The binder covers a surface of helices and adjoining loops on a bacterial carboxymuconolactone decarboxylase-like domain-containing protein, where aromatic and aliphatic side chains lie among lysines and neutral polar residues.

Target sequence: MSRIPVLTLDTATPAQVEIFEKTTAKFGKNPLLMSAMTNSPAMMNSYLTLFQNLSEGRFDKKLARKIGLAIGEENGCEYCISLLAAIARLQKLTDEDIELARHGKSTDPKEEALLTFVLLLVRHKGDLTNAEVQAVKDAGWTDEDVSEVFGHLILNFLTNYFWKVARTDIDFPVLRLFDQSKIARGNA

Starting sequence of the 67-residue minibinder: SKPLEELDPEDLMAATKEAEELIEEGGAQDLLQLLVLIYFSAKERFGDTPEGKAVMAKVIEVARKLN

A model of the two together, with the target as the first chain:
């Protein structure tokens, strides 16, 4: 049961209807998370703008999916990893690619260095050592690449944290977290 | 508008082509979520039919255009 309303066209205000007509939410309450996020047109518009701008940035679609999978797994958003895995498969990522990314790993050492940097940011709330920052640069990532990671970090935190509060049903094939303790603080 | 679970294969194909048109007009990454939903609806409800397979193939084609 969602803790934030999953909106439909017949329950939406005029501003919310305008968002529905511009997005995939025009199919009633599908997708469930986006329908819940539309409770705030301002927040939903900000999310869509950030997503679009980053899709035009430094990271191709496969790497963007891997970054999102790593962050979603770490933050405990089963909705997010389920959706990102489905997208990744449509975009030619293998089951191995997806499983590795969910562990912050990759068959490509340069990508793995970036995913390591991303997960350190999540775990230490940005408070990295000089050696940790240098390691991602030593792997060949530029200052522009490193700077853009922060956009992807915030984009994923937005949907991860929103879902963890909203707890909408998952309207995609479900992936369970590797560490189930990350789903909730233990009080149901 | 109809929920995705009420669309037949012709309607699912039309929705996929509408998403493709929005992409060509500068549409956003939120269309990936729609494409995923269409894909699984076609697979679960019509996956053994030529029409359902055509929808799935078209979704894959469109999804691979997005970054």
């Amino acid at each position: 049961m969602s803790r934030i309303p999953v909106l439909t066209l017949d329950t939406a205000t005029p501003a919310q209807v305008e968002i529905f007509e511009k997005t995939t939410a025009k199919f009633g309450k599908n997708p469930l998370l986006m329908s819940a996020m539309t409770n705030s047109p301002a927040m939903m518009n900000s999310y869509l703008t950030l997503f679009q701008n980053l899709s035009e940035g430094r990271f191709d679609k496969k790497l963007a999916r891997k970054i999102g999978l790593a962050i979603g797994e770490e933050n405990g958003c089963e909705y997010c990893i389920s959706l990102l895995a489905a997208i990744a498969r449509l975009q030619k990522l293998t089951d191995e690619d997806i499983e590795l990314a969910r562990h912050g790993k990759s068959t490509d050492p340069k990508e793995e260095a970036l995913l390591t940097f991303v997960l350190l940011l999540v775990r230490h709330k940005g408070d990295l050592t000089n050696a940790e920052v240098q390691a991602v640069k030593d792997a060949g990532w530029t200052d522009e690449d490193v700077s853009e990671v922060f956009g992807h970090l915030i984009l994923n935190f937005l949907t991860n944290y929103f879902w963890k509060v909203a707890r909408t049903d998952i309207d995609f094939p479900v992936l369970r977290l590797f560490d189930q303790s990350k789903i909730a603080r233990g009080n149901a | 508008s109809k929920p995705l679970e009420e669309l037949d294969p012709e309607d699912l194909m039309a929705a996929t082509k509408e998403a493709e048109e929005l992409i060509e007009e500068g549409g956003a990454q939120d269309l990936l979520q729609l494409l995923v939903l269409i894909y699984f609806s076609a697979k679960e409800r019509f996956g053994d039919t030529p029409e359902g397979k055509a929808v799935m193939a078209k979704v894959i084609e469109v999804a691979r255009k997005l970054n």

All structures and binding effects described here are computed rather than measured. Each variant is built on, and compared with, the current lead, initially the starting design.

D30V replaces an aspartate in binder helix 2 that lies against target Met34 and Leu48. The variant comes out far ahead in the prediction and becomes the current lead. Valine keeps both contacts, and binder Leu4 reaches target Phe27 and Lys29, although binder Gln29 loses its hydrogen bond to target Ser55. The gain probably reflects removing a charge from a nonpolar patch, where shedding water is costly.

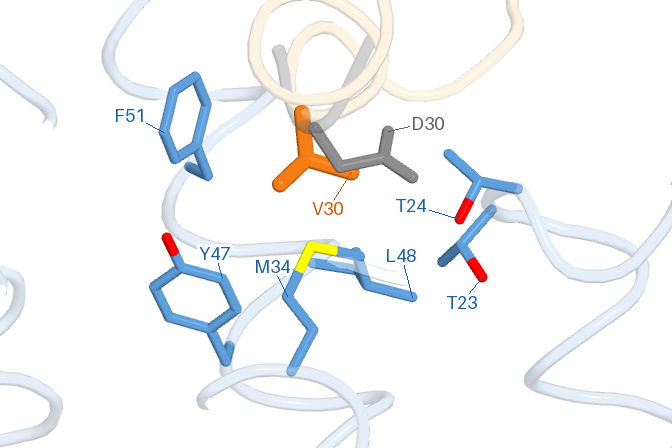
D30V is shown near target Met34 and Leu48, with the old side chain gray, the new one orange and target residues blue. Throughout, dashed lines are the polar contacts of just the one model drawn; the text follows the consensus of the predictions, so the two can differ.

One turn along, L34H changes a leucine resting on target Thr24 and Phe27. The mutation is predicted to stabilize the complex and is carried forward. Histidine contacts target Thr23, Phe27, Pro31 and Met34, and hydrogen-bonds to Asn30 and the Thr23 backbone. Its ring appears to suit a site that offers both packing and polar partners.

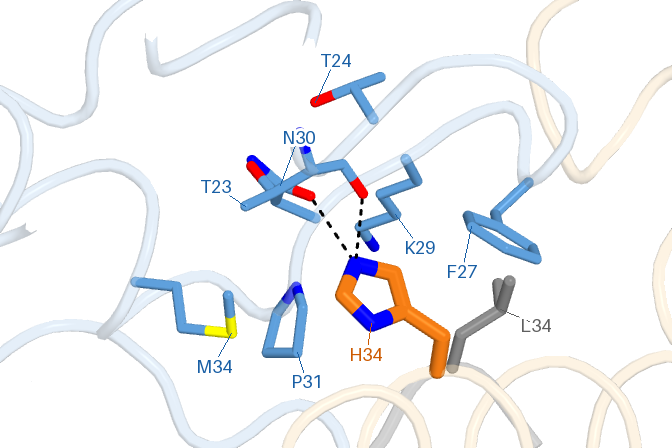
L34H is shown with target Thr23, Phe27, Asn30 and Pro31.

L32F enlarges a helix 2 leucine that contacts target Ile87. The calculation strongly disfavors it. Phenylalanine retains Ile87 and adds target Phe51, but the binder shifts, losing the hydrogen bonds from its Gln29 and Gln33 to target Gln52 and Tyr47, respectively. The ring may fit only at the expense of neighboring interactions.

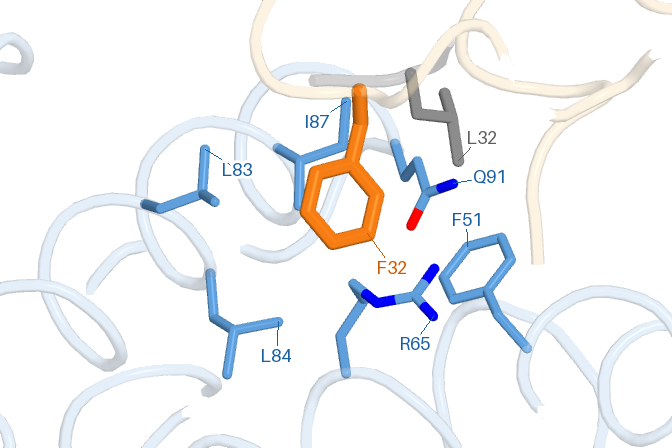
L32F is shown with target Phe51 and Ile87.

L32Q puts a polar amide in place of the same leucine beside target Ile87. This variant is expected to be a much weaker binder than the current lead. Glutamine also reaches target Phe51 and Ile87, but forms no hydrogen bond to the target. Together, the two substitutions suggest that both the shape and the nonpolar character of leucine matter, and Leu32 stays.

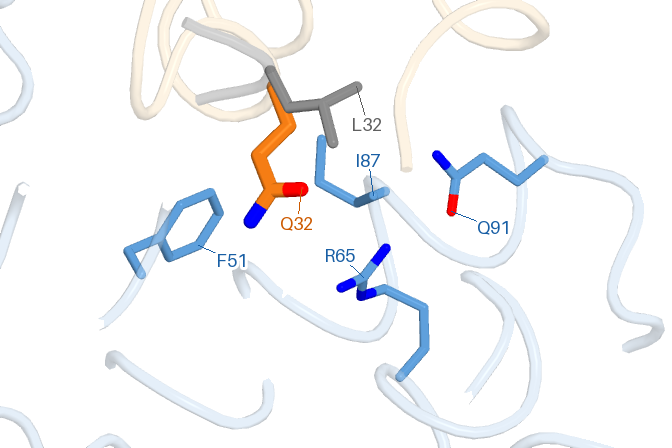
L32Q is shown with target Phe51, Arg65 and Ile87.

At the binder's C-terminus, N67Y replaces an asparagine that hydrogen-bonds to the backbone of target Ser55, Phe59 and Lys61. It comes out behind in the prediction and is dropped. Tyrosine lies against target Ser55, Lys61 and Ala64 and gains a backbone hydrogen bond with Arg65, but of the original bonds only that to Phe59 survives. A compact amide probably matches this stretch of backbone better.

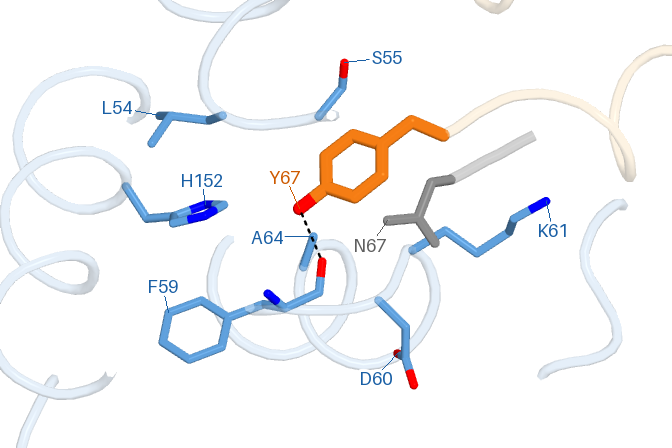
N67Y is shown with target Ser55, Phe59 and Lys61.

I60V shortens a helix 3 residue that only grazes target Leu90. The prediction is essentially unchanged, and the current lead stands. Valine is just as marginal a contact, so the missing methyl group presumably contributes little.

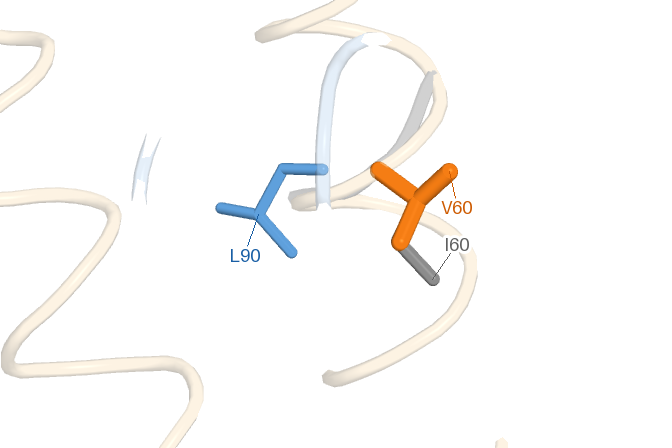
I60V is shown beside target Leu90.

L7H alters a binder loop residue in faint contact with target Phe27. The calculation has no clear preference, and leucine is retained. Histidine skims target Lys26, Phe27 and Gly28, apparently too loosely to matter, and added packing by helix 2 brings no net benefit.

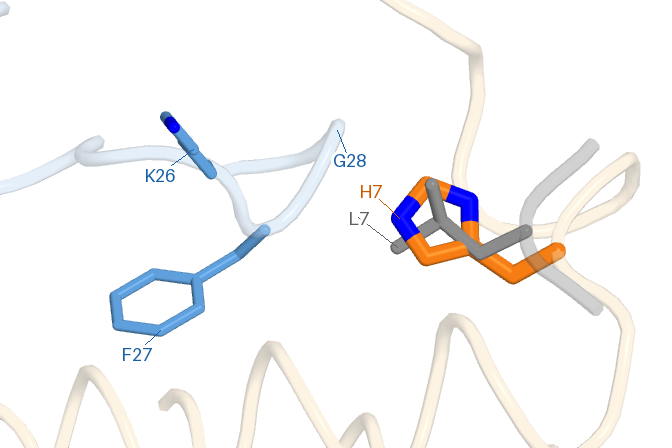
L7H is shown with target Lys26, Phe27 and Gly28.

In helix 2, L37N replaces a leucine set against target Pro31, Asp171 and Phe172. It is predicted to destabilize the complex severely and is rejected. The variant cannot be placed reliably on the target, leaving its contacts unknown. A likely explanation is that a small polar amide cannot replace leucine's packing against the proline and phenylalanine rings.

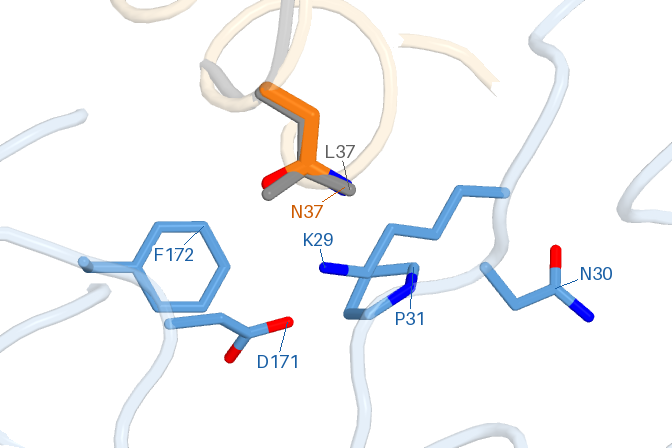
L37N is overlaid on the current lead's pose, near target Pro31, Asp171 and Phe172.

P3N changes a proline near the binder's N-terminus that brushes target Gly28. The variant comes out level in the prediction and is not kept. Asparagine stays at the fringe of Gly28, consistent with a peripheral position.

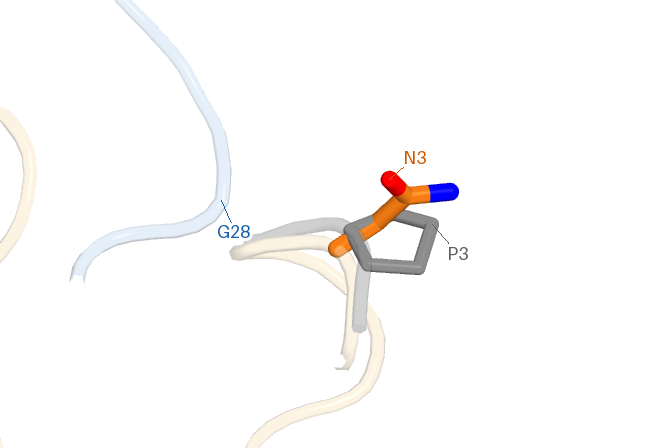
P3N is shown beside target Gly28.

A19L enlarges a helix 1 alanine that rests on target Phe27. Binding is expected to be about the same, so alanine remains. Leucine additionally reaches target Thr24, and binder Leu31 meets target Thr23. The contacts do not explain why this extra packing yields nothing.

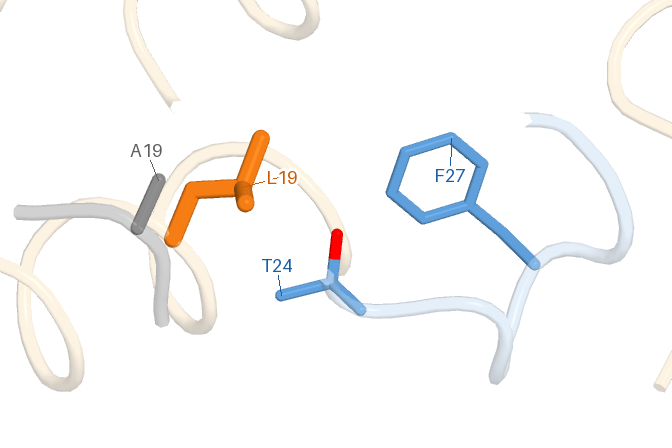
A19L is shown with target Thr24 and Phe27.

Next door, E18V removes a glutamate lying against target Lys26. The calculation is indifferent, and the current lead is unchanged. Valine hardly reaches the lysine, suggesting that this contact, a salt bridge in the starting design, is dispensable.

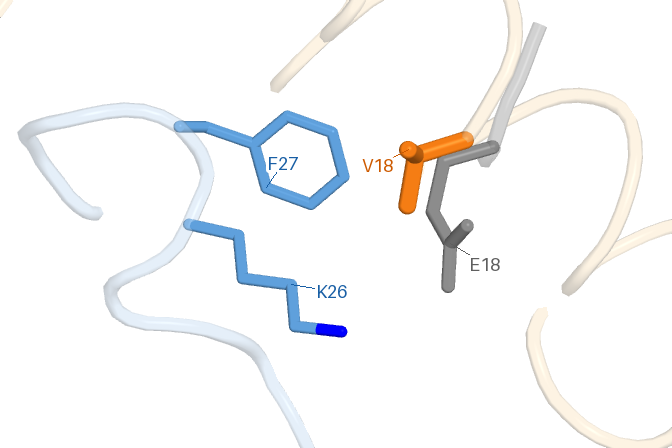
E18V is shown with target Lys26 and Phe27.

P3H and L7Q together change binder loop residues that lightly touch target Gly28 and Phe27, respectively. The pair is predicted to leave the stability of the complex about the same and is not adopted. His3 remains marginal, while Gln7 hydrogen-bonds to the target Phe27 backbone. At the interface edge, such a bond may merely replace one to water.

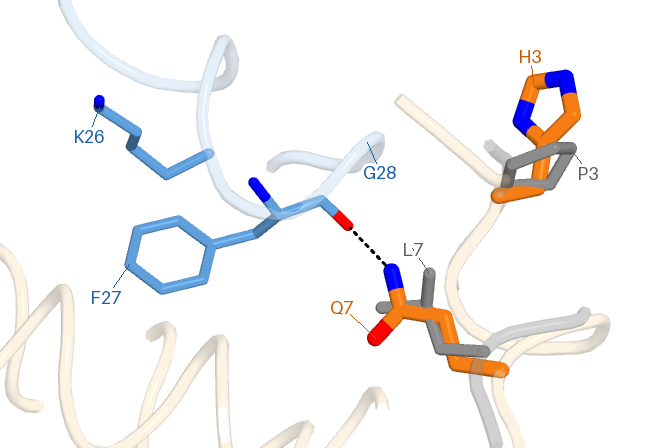
P3H and L7Q are shown with target Lys26, Phe27 and Gly28.

L31V and H34Y are combined in helix 2, where Leu31 contacts target Phe27 and His34 hydrogen-bonds to target Thr23 and Asn30. The variant falls far behind in the prediction and is discarded. Val31 has no consistent target contact, and Tyr34 bonds instead to the backbone of target Thr24 and Lys29. Binder Gln29 and Gln33 lose their respective bonds to target Gln52 and Tyr47, although Gln29 picks up Tyr47. Lost packing, the larger ring or both could be responsible.

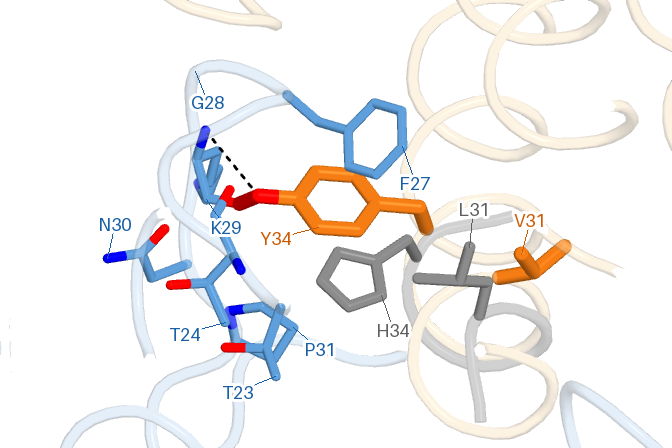
L31V and H34Y are shown with target Thr24, Phe27, Lys29 and Asn30.

V30Y and L66A change a valine against target Met34, Leu48 and Phe51 and a binder tail leucine just within reach of target Lys61 and Gln91. This variant is favored by the calculation and becomes the current lead. Tyr30 keeps target Met34 and Leu48 and trades Phe51 for Thr23. Binder Ala66 and Gly27 gain backbone hydrogen bonds to target Lys61 and Gln52, respectively, while binder Asn67 loses its bond to target Phe59. Broader ring packing or a better-seated tail may help, but neither mutation is tested alone.

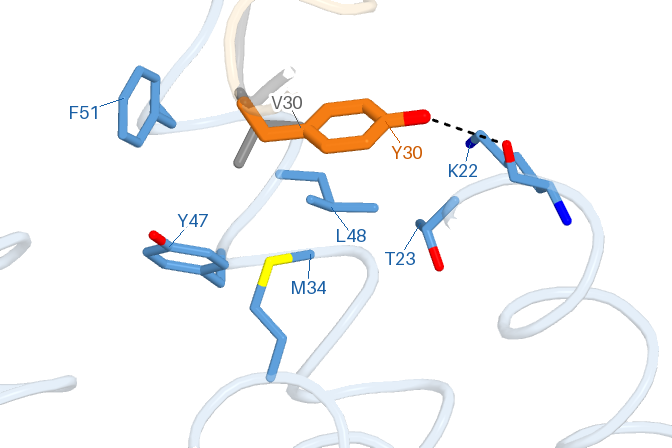
V30Y is shown with target Thr23, Met34, Leu48 and Phe51.

Q33W and A63W introduce tryptophans into helices 2 and 3. Gln33 hydrogen-bonds to target Tyr47 and touches Leu83, while Ala63 sits on target Leu90 and makes a backbone hydrogen bond to Gln91. A far weaker binder is expected, and neither mutation is kept. Trp33 spreads over target Pro31, Leu33, Met34, Tyr47 and Leu83, and Trp63 over target Ile87, Leu90 and Gln91. Both original hydrogen bonds disappear, as do backbone bonds from binder Gly27 and Arg64 to target Gln52 and Lys61. Bulk may be displacing polar interactions, though the share of each tryptophan is unknown.

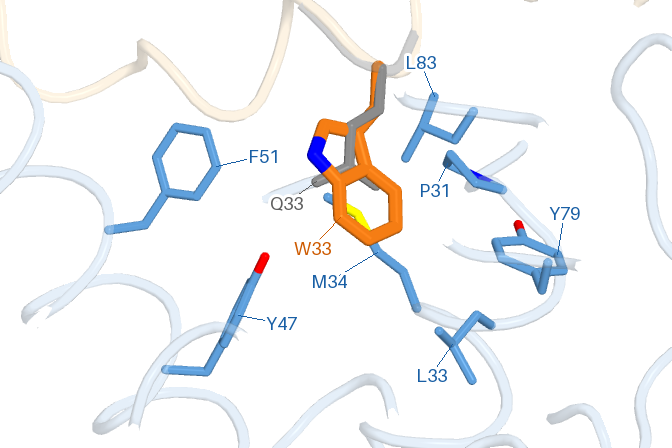
Q33W is shown with target Pro31, Met34, Tyr47 and Leu83.

Y30R places a positive charge where tyrosine meets target Thr23, Met34 and Leu48. It is heavily disfavored by the calculation, and tyrosine stays. No dependable bound arrangement emerges, so new contacts cannot be assigned. Given the earlier gain on replacing aspartate, this patch seems to tolerate neither sign of charge well.

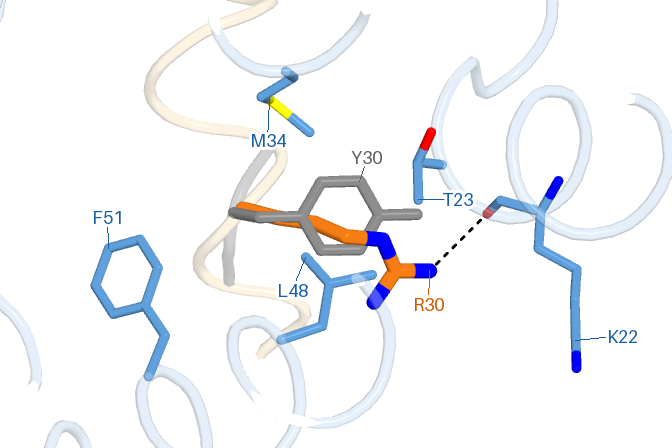
Y30R is overlaid on the current lead's pose, near target Thr23, Met34 and Leu48.

The best design overall is the V30Y and L66A variant, which differs from the start by D30Y, L34H and L66A. It comes out far ahead of the start in the prediction, and its interface is modelled with confidence.

Final sequence: SKPLEELDPEDLMAATKEAEELIEEGGAQYLLQHLVLIYFSAKERFGDTPEGKAVMAKVIEVARKAN

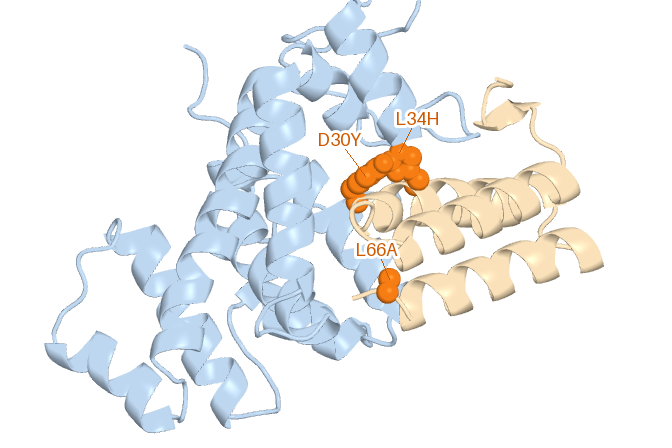
The final complex is shown with the target pale blue, the binder pale orange and the side chains that differ from the start as orange spheres.

The predictions favor an interface carried mainly by binder helix 2. Position 30 prefers an uncharged side chain with nonpolar surface, valine or tyrosine, against target Met34 and Leu48. Leucine is favored at position 32, beside target Ile87, and at position 37, against target Pro31 and Phe172. Histidine at position 34 combines packing with hydrogen bonds to target Thr23 and Asn30, and at the binder's end Asn67 suits the target backbone better than tyrosine does. Support for binder Leu31, Gln33, Ala63 and Ala66 comes only from paired mutations, while the changes tried at positions 3, 7, 18, 19 and 60 matter little. The calculations argue against charge at position 30, polar amides at 32 and 37, and large rings that add contact while displacing existing hydrogen bonds.